The starting design is a 125-residue nanobody modelled against a muconolactone isomerase domain-containing protein from Actinomycetes. It sits across two helical stretches of the target, with its CDR2 and CDR3 loops supplying most of the contacts. None of these binders has been made or tested; structures and binding effects alike are computed.

Target sequence: MADFLVTIDTTGVIALPVDTRVDVIDRERAAGLALIEAGTLKRIWRLPGEKGNVGIWSARDADELHDVLQSLPIFPYARFEVRALATHPLISGDYNFARA

Starting nanobody: QVQLVESGGGLVQTGGSLRLSCAASGRTSSIKVVGWFRQAPGKEREFVSSISTSVNVKFYANSVKGRFTISRDNAKNTVYLQMNSLKAEDTAVYYCAAGRKLKLGGYEPKEYDYWGQGTQVTVSS

Computed backbone of the complex, before any changes:
């Protein structure tokens, strides 16, 4: 499993016609809660002053992450930025290369 | 290209349990989601539960939360619905459905590409 930093810009969701927007947001909330329960969405935050969020997502690889993101109700309307995260030596406890 | 066969239905008393199975065959690698729907006489087919094939994302209708559990056996290409604390209002034909596209937060029958023939569940008081 790998972790990814995912930033979502939802300004395009806000621009939807009201009936479509309400449906999309309702389904997205349900999807988000299910992803949290499954452990796929580890943490999520609002970004002060922005329309969107940032979160830590867990997936086997980039292909699995893409499948999950493209399955979200907001995918056709939102913008996604993804940054892969590697394990830091302070967490793994591997300092061997630091002594070279 | 995908066949779905439900089993495990039957007659059970209120408060009882049943486990439904949905065995998938054919091009099962194309399946991204498996869902259960039910239809009581005179009512529309309604969503019960779903599970994704690649991540552990599960959905439940509010009427079944806490009583039903969906699970998956990847080696057998089989999805299970464990139904506990059954009530008379759970009486219906239960259908297994499979989709080629994962659609989180989608509960509509039209979002599924393949359907089983259904298995009857009858809960008597």
């Amino acid at each position: 499993m790998a972790d990814f930093l995912v930033t979502i810009d939802t300004t395009g969701v806000i621009a939807l016609p009201v009936d479509t927007r309400v449906d999309v947001i309702d389904r997205e909330r349900a999807a988000g809660l299910a992803l949290i329960e499954a452990g796929t969405l580890k943490r999520i935050w609002r970004l002060p002053g922005e329309k969107g969020n940032v979160g830590i997502w867990s997936a086997r690889d980039a292909d699995e992450l893409h499948d999950v993101l493209q399955s979200l109700p907001i995918f056709p309307y939102a913008r996604f930025e993804v940054r892969a995260l590697a394990t830091h030596p302070l967490i793994s406890g591997d300092y061997n290369f630091a002594r070279a | 290209q995908v066949q779905l066969v439900e089993s495990g239905g039957g007659l059970v008393q209120t408060g009882g349990s049943l486990r439904l199975s949905c065995a998938a065959s054919g091009r099962t690698s194309s399946i991204k989601v498996v869902g259960w729907f039910r239809q009581a006489p005179g009512k529309e087919r309604e969503f019960v539960s779903s599970i994704s094939t690649s991540v552990n994302v599960k959905f439940y209708a509010n009427s079944v939360k806490g009583r039903f559990t969906i699970s998956r056996d990847n080696a057998k290409n089989t999805v299970y619905l464990q139904m506990n604390s059954l009530k008379a209002e759970d009486t219906a034909v239960y259908y297994c459905a499979a989709g080629r596209k994962l659609k989180l937060g989608g509960y509509e029958p039209k979002e599924y590409d393949y359907w089983g023939q259904g298995t009857q569940v009858t809960v008597s008081s």

Numbering is sequential along each chain and follows no antibody scheme. In the binder's CDR2, Val57 and Phe59 cover a nonpolar patch formed by the target's Ala30, Ala31, Ala34 and Leu35, while Val55 meets target Glu64 and Val68. In CDR3, Leu102 and Leu104 both rest against target Ser71, and CDR1 contributes a salt bridge from Lys32 to target Asp67. Each trial substitutes binder residues in the running best, initially this design.

## Trial 1

The first pair is p.Phe59Trp + p.Leu102Thr. Phe59 lies on the target's Ala30, Ala31 and Ala34; Leu102 touches target Val68 and Ser71. The pair is predicted to make the nanobody bind far worse. No reliable pose emerges. Tryptophan may fit the alanine patch poorly, or threonine may offer too little nonpolar surface, but the two effects cannot be separated.

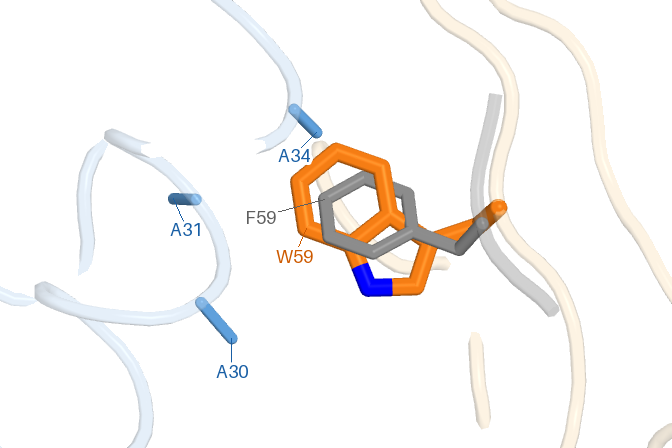
p.Phe59Trp beside target Ala30, Ala31 and Ala34; close-ups show the old side chain in gray, the new in orange and target residues in blue. In every panel, a dashed line is a polar contact in that particular model; some don't hold up in repeat predictions, and the text doesn't count them.

## Trial 2

Next comes p.Val55Phe + p.Leu104Ser. Val55 contacts target Glu64 and Val68. Leu104 rests on target Leu35 and Ser71, and its backbone hydrogen-bonds to that serine's backbone. With these substitutions, predicted affinity drops steeply. The variant cannot be placed with confidence. Serine gives up most of leucine's nonpolar surface, and phenylalanine may crowd a site that held valine.

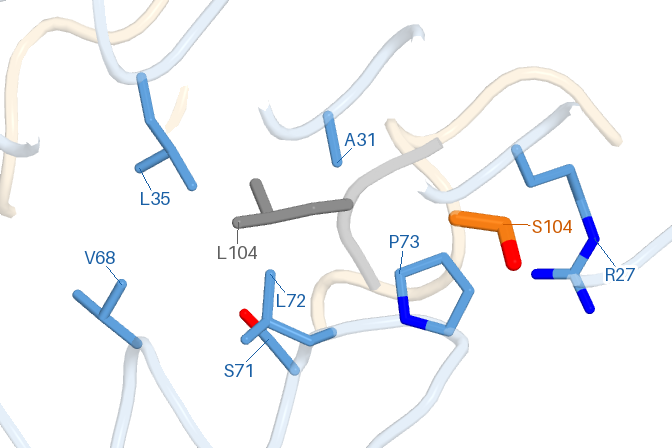
p.Leu104Ser, overlaid on the earlier pose, near target Leu35, Val68 and Ser71.

## Trial 3

In p.Val55Asn + p.Phe59Tyr, the binder's contacts with target Glu64 and Val68 and with the alanine patch both change. The model expects binding to fall. The pose is uncertain. Both substitutions add polar groups at largely nonpolar contacts, where shedding water may cost more than it returns.

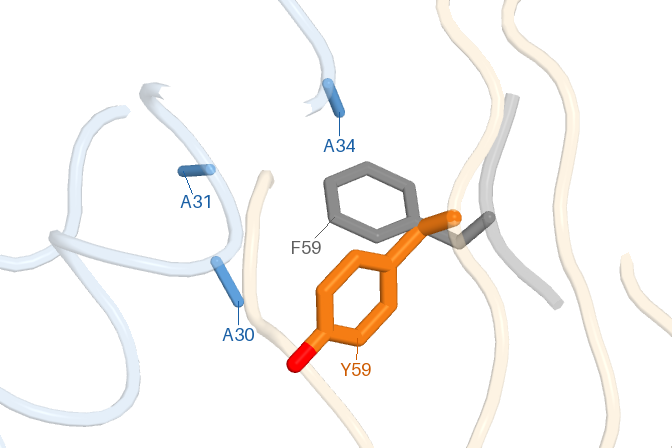
p.Phe59Tyr beside target Ala30, Ala31 and Ala34.

## Trial 4

p.Ser54Leu + p.Leu104Tyr replaces a serine that only grazes target Glu64 and the leucine against target Leu35 and Ser71. The variant is expected to fall far short of the running best in binding. It finds no dependable pose. Tyrosine's long, rigid side chain may not fit where leucine does, though the effect of Leu54 is unknown.

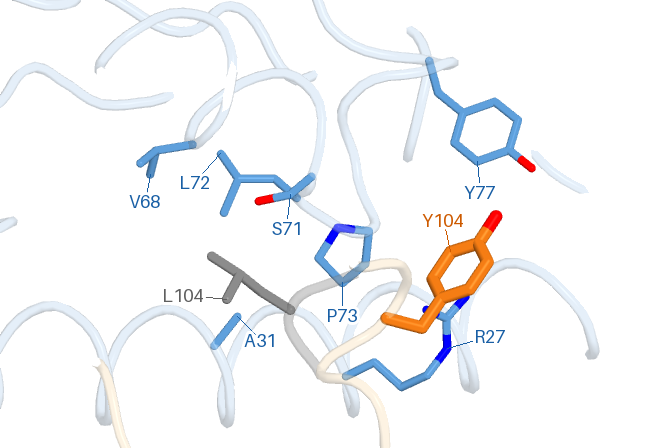
p.Leu104Tyr, overlaid on the earlier pose, near target Ala31, Ser71 and Leu72.

## Trial 5

p.Lys103Arg + p.Gly105Ala alters two CDR3 residues. Lys103 brushes target Arg27 and Ser71, and Gly105 brushes target Arg27 and Ala31. Together they make the nanobody a better predicted binder. Ala105 now packs against target Arg27, while Arg103 only skims target Ser71. The added methyl group may fill a small gap and stiffen the loop, although arginine could also contribute. Both substitutions are carried forward.

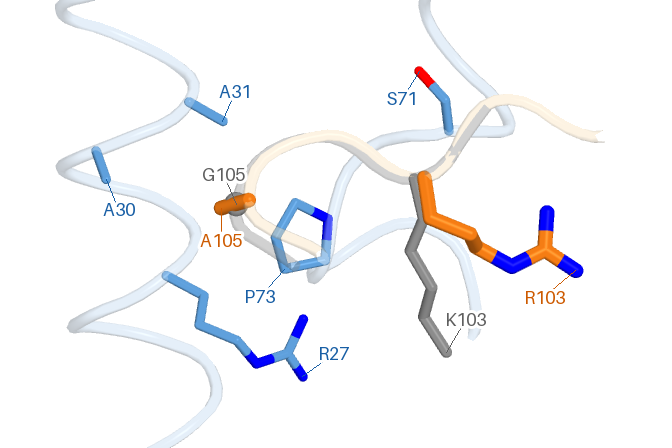
p.Lys103Arg + p.Gly105Ala near target Arg27, Ala31 and Ser71.

## Trial 6

p.Leu102Asn + p.Ala105Trp changes the residues resting on target Ser71 and Arg27, respectively. Affinity will probably decrease sharply. Asn102 still touches target Ser71. Trp105 reaches target Ala31, Ser71, Leu72 and Pro73 and hydrogen-bonds to the Ser71 backbone, but binder Leu104 loses its own bond there. The large ring may displace the loop, so additional contacts need not mean a better fit.

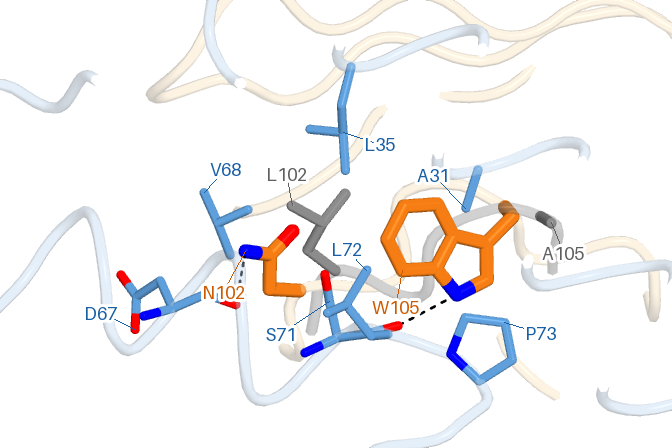
p.Leu102Asn + p.Ala105Trp near target Ala31, Ser71, Leu72 and Pro73.

## Trial 7

p.Leu102Tyr + p.Leu104Pro replaces both leucines touching target Ser71; in the running best, Leu104 also meets target Ala31 and Leu35. The model expects binding to fall a long way. No convincing pose remains. Proline restricts the backbone and lacks an amide hydrogen, which could disrupt the backbone pairing with the target. Tyrosine's bulk may add to the difficulty.

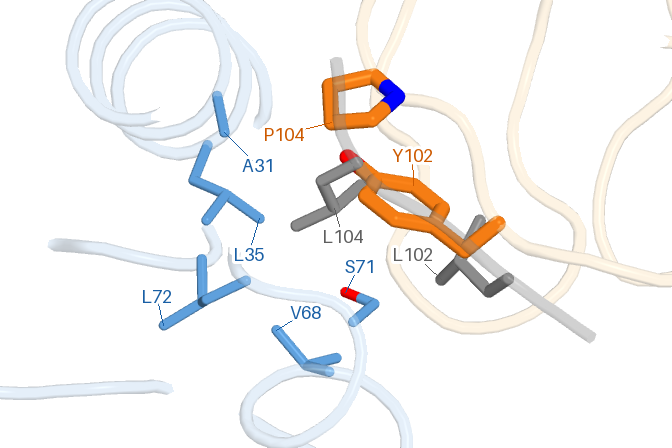
p.Leu102Tyr + p.Leu104Pro near target Leu35, Val68 and Ser71.

## Trial 8

In p.Ser54Asn + p.Ala105Lys, the outgoing serine lightly touches target Arg60 and Glu64, and the alanine sits against target Arg27. The variant is expected to trail the running best badly in binding. Its placement is unresolved. Lysine would bring length and positive charge close to the target's arginine, a plausible penalty that cannot be separated from the effect of Asn54.

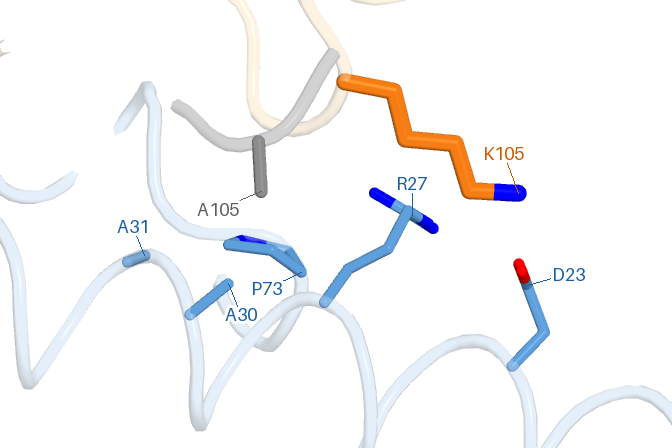
p.Ala105Lys, overlaid on the earlier pose, near target Asp23, Arg27 and Ala31.

## Trial 9

p.Leu102Ser + p.Ala105Phe revisits the contacts with target Ser71 and Arg27. The pair makes predicted binding much worse. Ser102 touches target Asp67 and hydrogen-bonds to its backbone, while Phe105 meets target Ala31, Leu35, Ser71 and Leu72. Binder Val57 trades target Leu35 for Ala38, and binder Phe59 loses target Ala31 and Ala34. The new ring seems to intrude on surface that CDR2 was using.

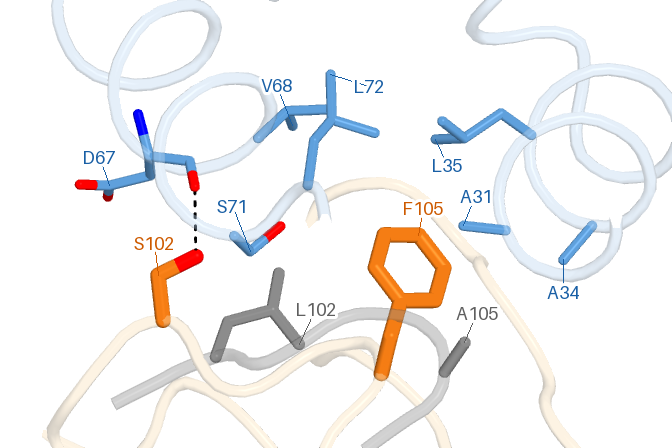
p.Leu102Ser + p.Ala105Phe near target Ala31, Leu35, Asp67 and Ser71.

## Trial 10

p.Phe59Trp + p.Arg103Leu changes the ring on the target's alanine patch and an arginine that skims target Ser71. Predicted affinity decreases greatly. Trp59 keeps target Ala30 and Ala34 but loses Ala31, and Leu103 makes no lasting contact. In CDR3, Leu102 shifts from target Ser71 to Asp67 and Val68, Leu104 loses its backbone hydrogen bond, and Ala105 leaves target Arg27. Either substitution might have unsettled the loop.

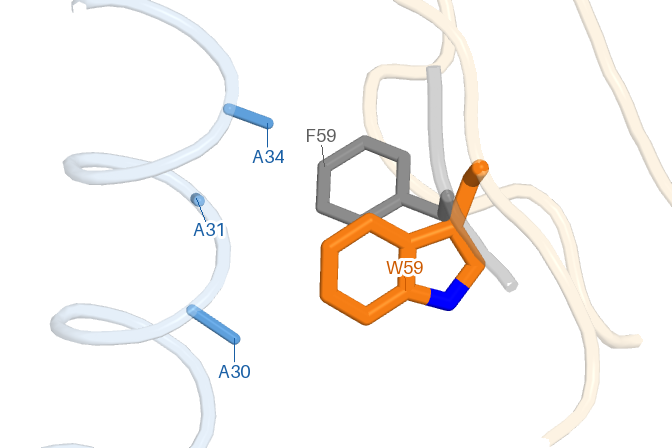
p.Phe59Trp against target Ala30, Ala31 and Ala34.

## Trial 11

In p.Val57Asp + p.Leu104Met, both outgoing residues touch target Leu35; Val57 also meets target Ala34, and Leu104 target Ala31 and Ser71. The model expects a steep fall in binding. No pose is trustworthy. Aspartate puts charge against a nonpolar surface, which could suffice to explain the result, so this says little about methionine alone.

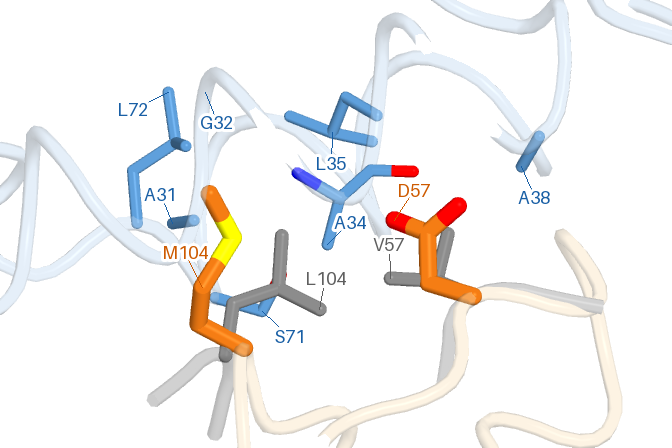
p.Val57Asp + p.Leu104Met, overlaid on the earlier pose, near target Ala34, Leu35 and Ser71.

## Trial 12

p.Ser54Asp + p.Leu104Lys introduces charges where serine grazes target Arg60 and Glu64 and leucine covers target Ala31, Leu35 and Ser71. The variant is expected to bind far less well than the running best. It has no well-defined pose. Aspartate may be repelled by target Glu64, while lysine would carry charge into a mostly nonpolar site.

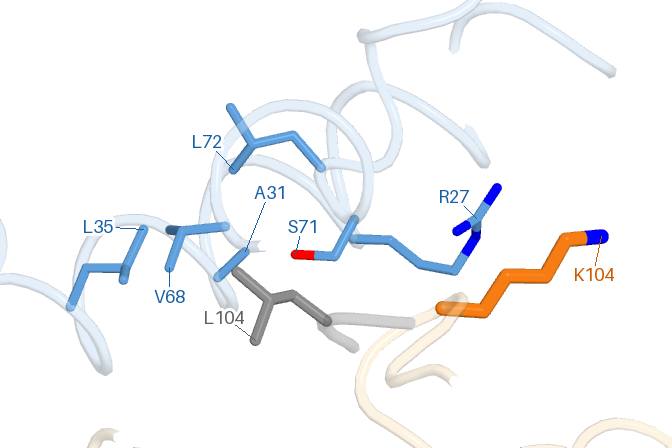
p.Leu104Lys, overlaid on the earlier pose, near target Ala31, Leu35 and Ser71.

## Trial 13

p.Lys32Asn + p.Leu104His replaces the salt-bridge partner of target Asp67 and the leucine bonded to target Ser71. The result is a much poorer predicted binder. The model cannot settle on a placement. Neutral asparagine cannot form the salt bridge, and histidine is flatter and more polar than leucine; either could be responsible.

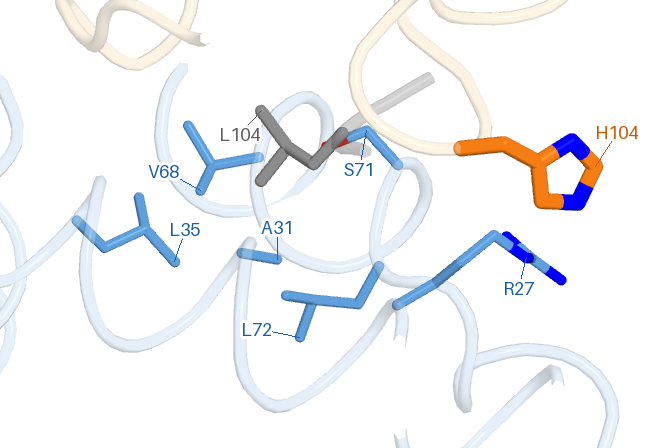
p.Leu104His, overlaid on the earlier pose, near target Leu35, Val68 and Ser71.

## Trial 14

p.Val57Leu + p.Leu104Gln changes the valine on target Ala34 and Leu35 and the leucine on target Ala31, Leu35 and Ser71. Affinity will probably decrease markedly. Again the pose is unreliable. Glutamine is near leucine in size but ends in a polar amide, probably a poor match here, and leucine may be too large for position 57.

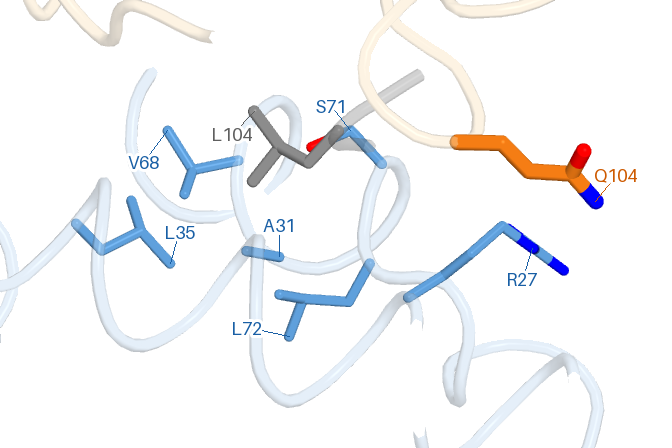
p.Leu104Gln, overlaid on the earlier pose, near target Ala31, Leu35 and Ser71.

## Trial 15

p.Ser52Ala + p.Val57Ala alters a serine with no persistent target contact and the valine on target Ala34 and Leu35. The model expects binding to rise. Ala52 makes no steady contact either, and Ala57 keeps only target Ala34. Binder Val55 eases away from target Glu64 and Val68, while binder Leu102 gains target Asp67 and binder Tyr107 gains target Arg27. Smaller side chains may let the nanobody settle in a way that favors CDR3, though the contacts do not establish the cause. This becomes the running best.

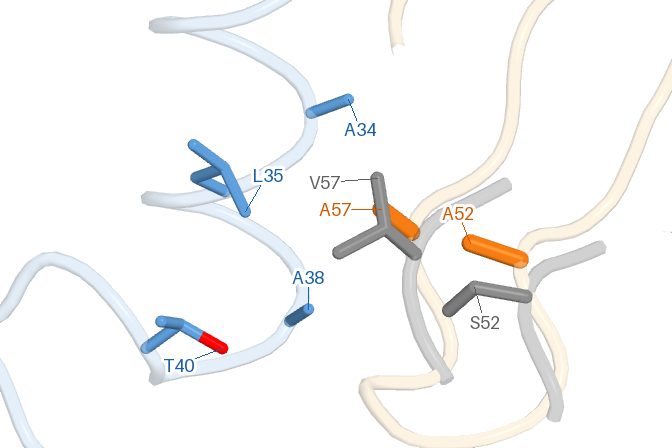
p.Ser52Ala + p.Val57Ala near target Ala34, Leu35 and Ala38.

## Trial 16

p.Ser54Glu + p.Ala105Glu places acids where serine brushes target Glu64 and alanine meets target Arg27. The variant is expected to fall well below the running best in binding. Glu54 forms a salt bridge with target Arg60, and Glu105 with target Arg27. However, Glu54 also lies near the like charges of target Glu64 and Asp67. The binder loses its Lys32 salt bridge, its Leu104 backbone bond and Phe59's contact with target Ala30. Repulsion and these losses apparently outweigh the new ion pairs.

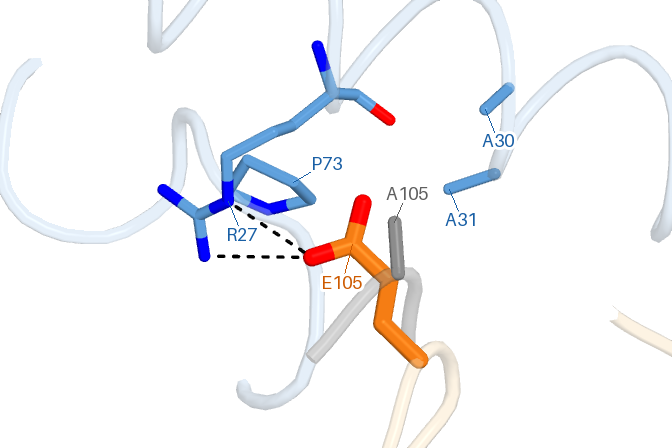
p.Ala105Glu near target Arg27, Ala30, Ala31 and Pro73.

## Trial 17

In p.Ser54Arg + p.Val55Ile, the serine grazes target Glu64, and the valine by now only skims target Leu35, Ala38, Thr40 and Val68. The pair is predicted to make the nanobody bind better. Arg54 packs against target Arg60 and Glu64 and forms a salt bridge with the latter, which may offset the like charge of Arg60. Ile55 restores packing on target Val68, plausibly through its extra carbon. Neither can be credited alone, and both are kept.

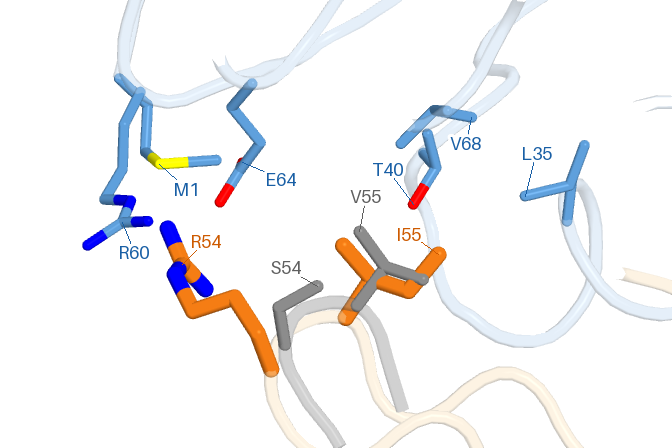
p.Ser54Arg + p.Val55Ile near target Arg60, Glu64 and Val68.

## What this target wants

The best design overall carries p.Ser52Ala + p.Ser54Arg + p.Val55Ile + p.Val57Ala + p.Lys103Arg + p.Gly105Ala. It is predicted to bind far better than the start, with a confidently modelled interface.

Final nanobody: QVQLVESGGGLVQTGGSLRLSCAASGRTSSIKVVGWFRQAPGKEREFVSSIATRINAKFYANSVKGRFTISRDNAKNTVYLQMNSLKAEDTAVYYCAAGRKLRLAGYEPKEYDYWGQGTQVTVSS

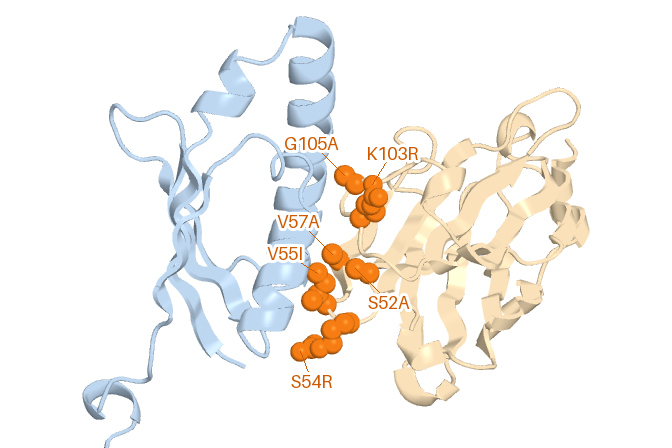
The final complex, with the target in pale blue, the binder in pale orange and side chains differing from the start as orange spheres.

Because substitutions always come in pairs, preferences at single positions remain inferences. The predictions favor a closely fitted nonpolar core. Binder Leu104 covers target Leu35 and bonds to the Ser71 backbone, and every variant replacing it loses a reliable pose. Binder Leu102 suits target Asp67, Val68 and Ser71, Phe59 suits the alanine patch, and a branched aliphatic residue at binder position 55 suits target Val68. Small side chains are favored at binder positions 57 and 105, facing target Ala34 and Arg27, with binder Tyr107 also resting on that arginine.

Beside this core, the predictions favor positive charge: binder Lys32 for target Asp67 and binder Arg54 for target Glu64. They disfavor acids at binder position 54, bulk or charge at 57 and 105, polar replacements in the core, and new contacts gained at the expense of the backbone hydrogen bond to target Ser71.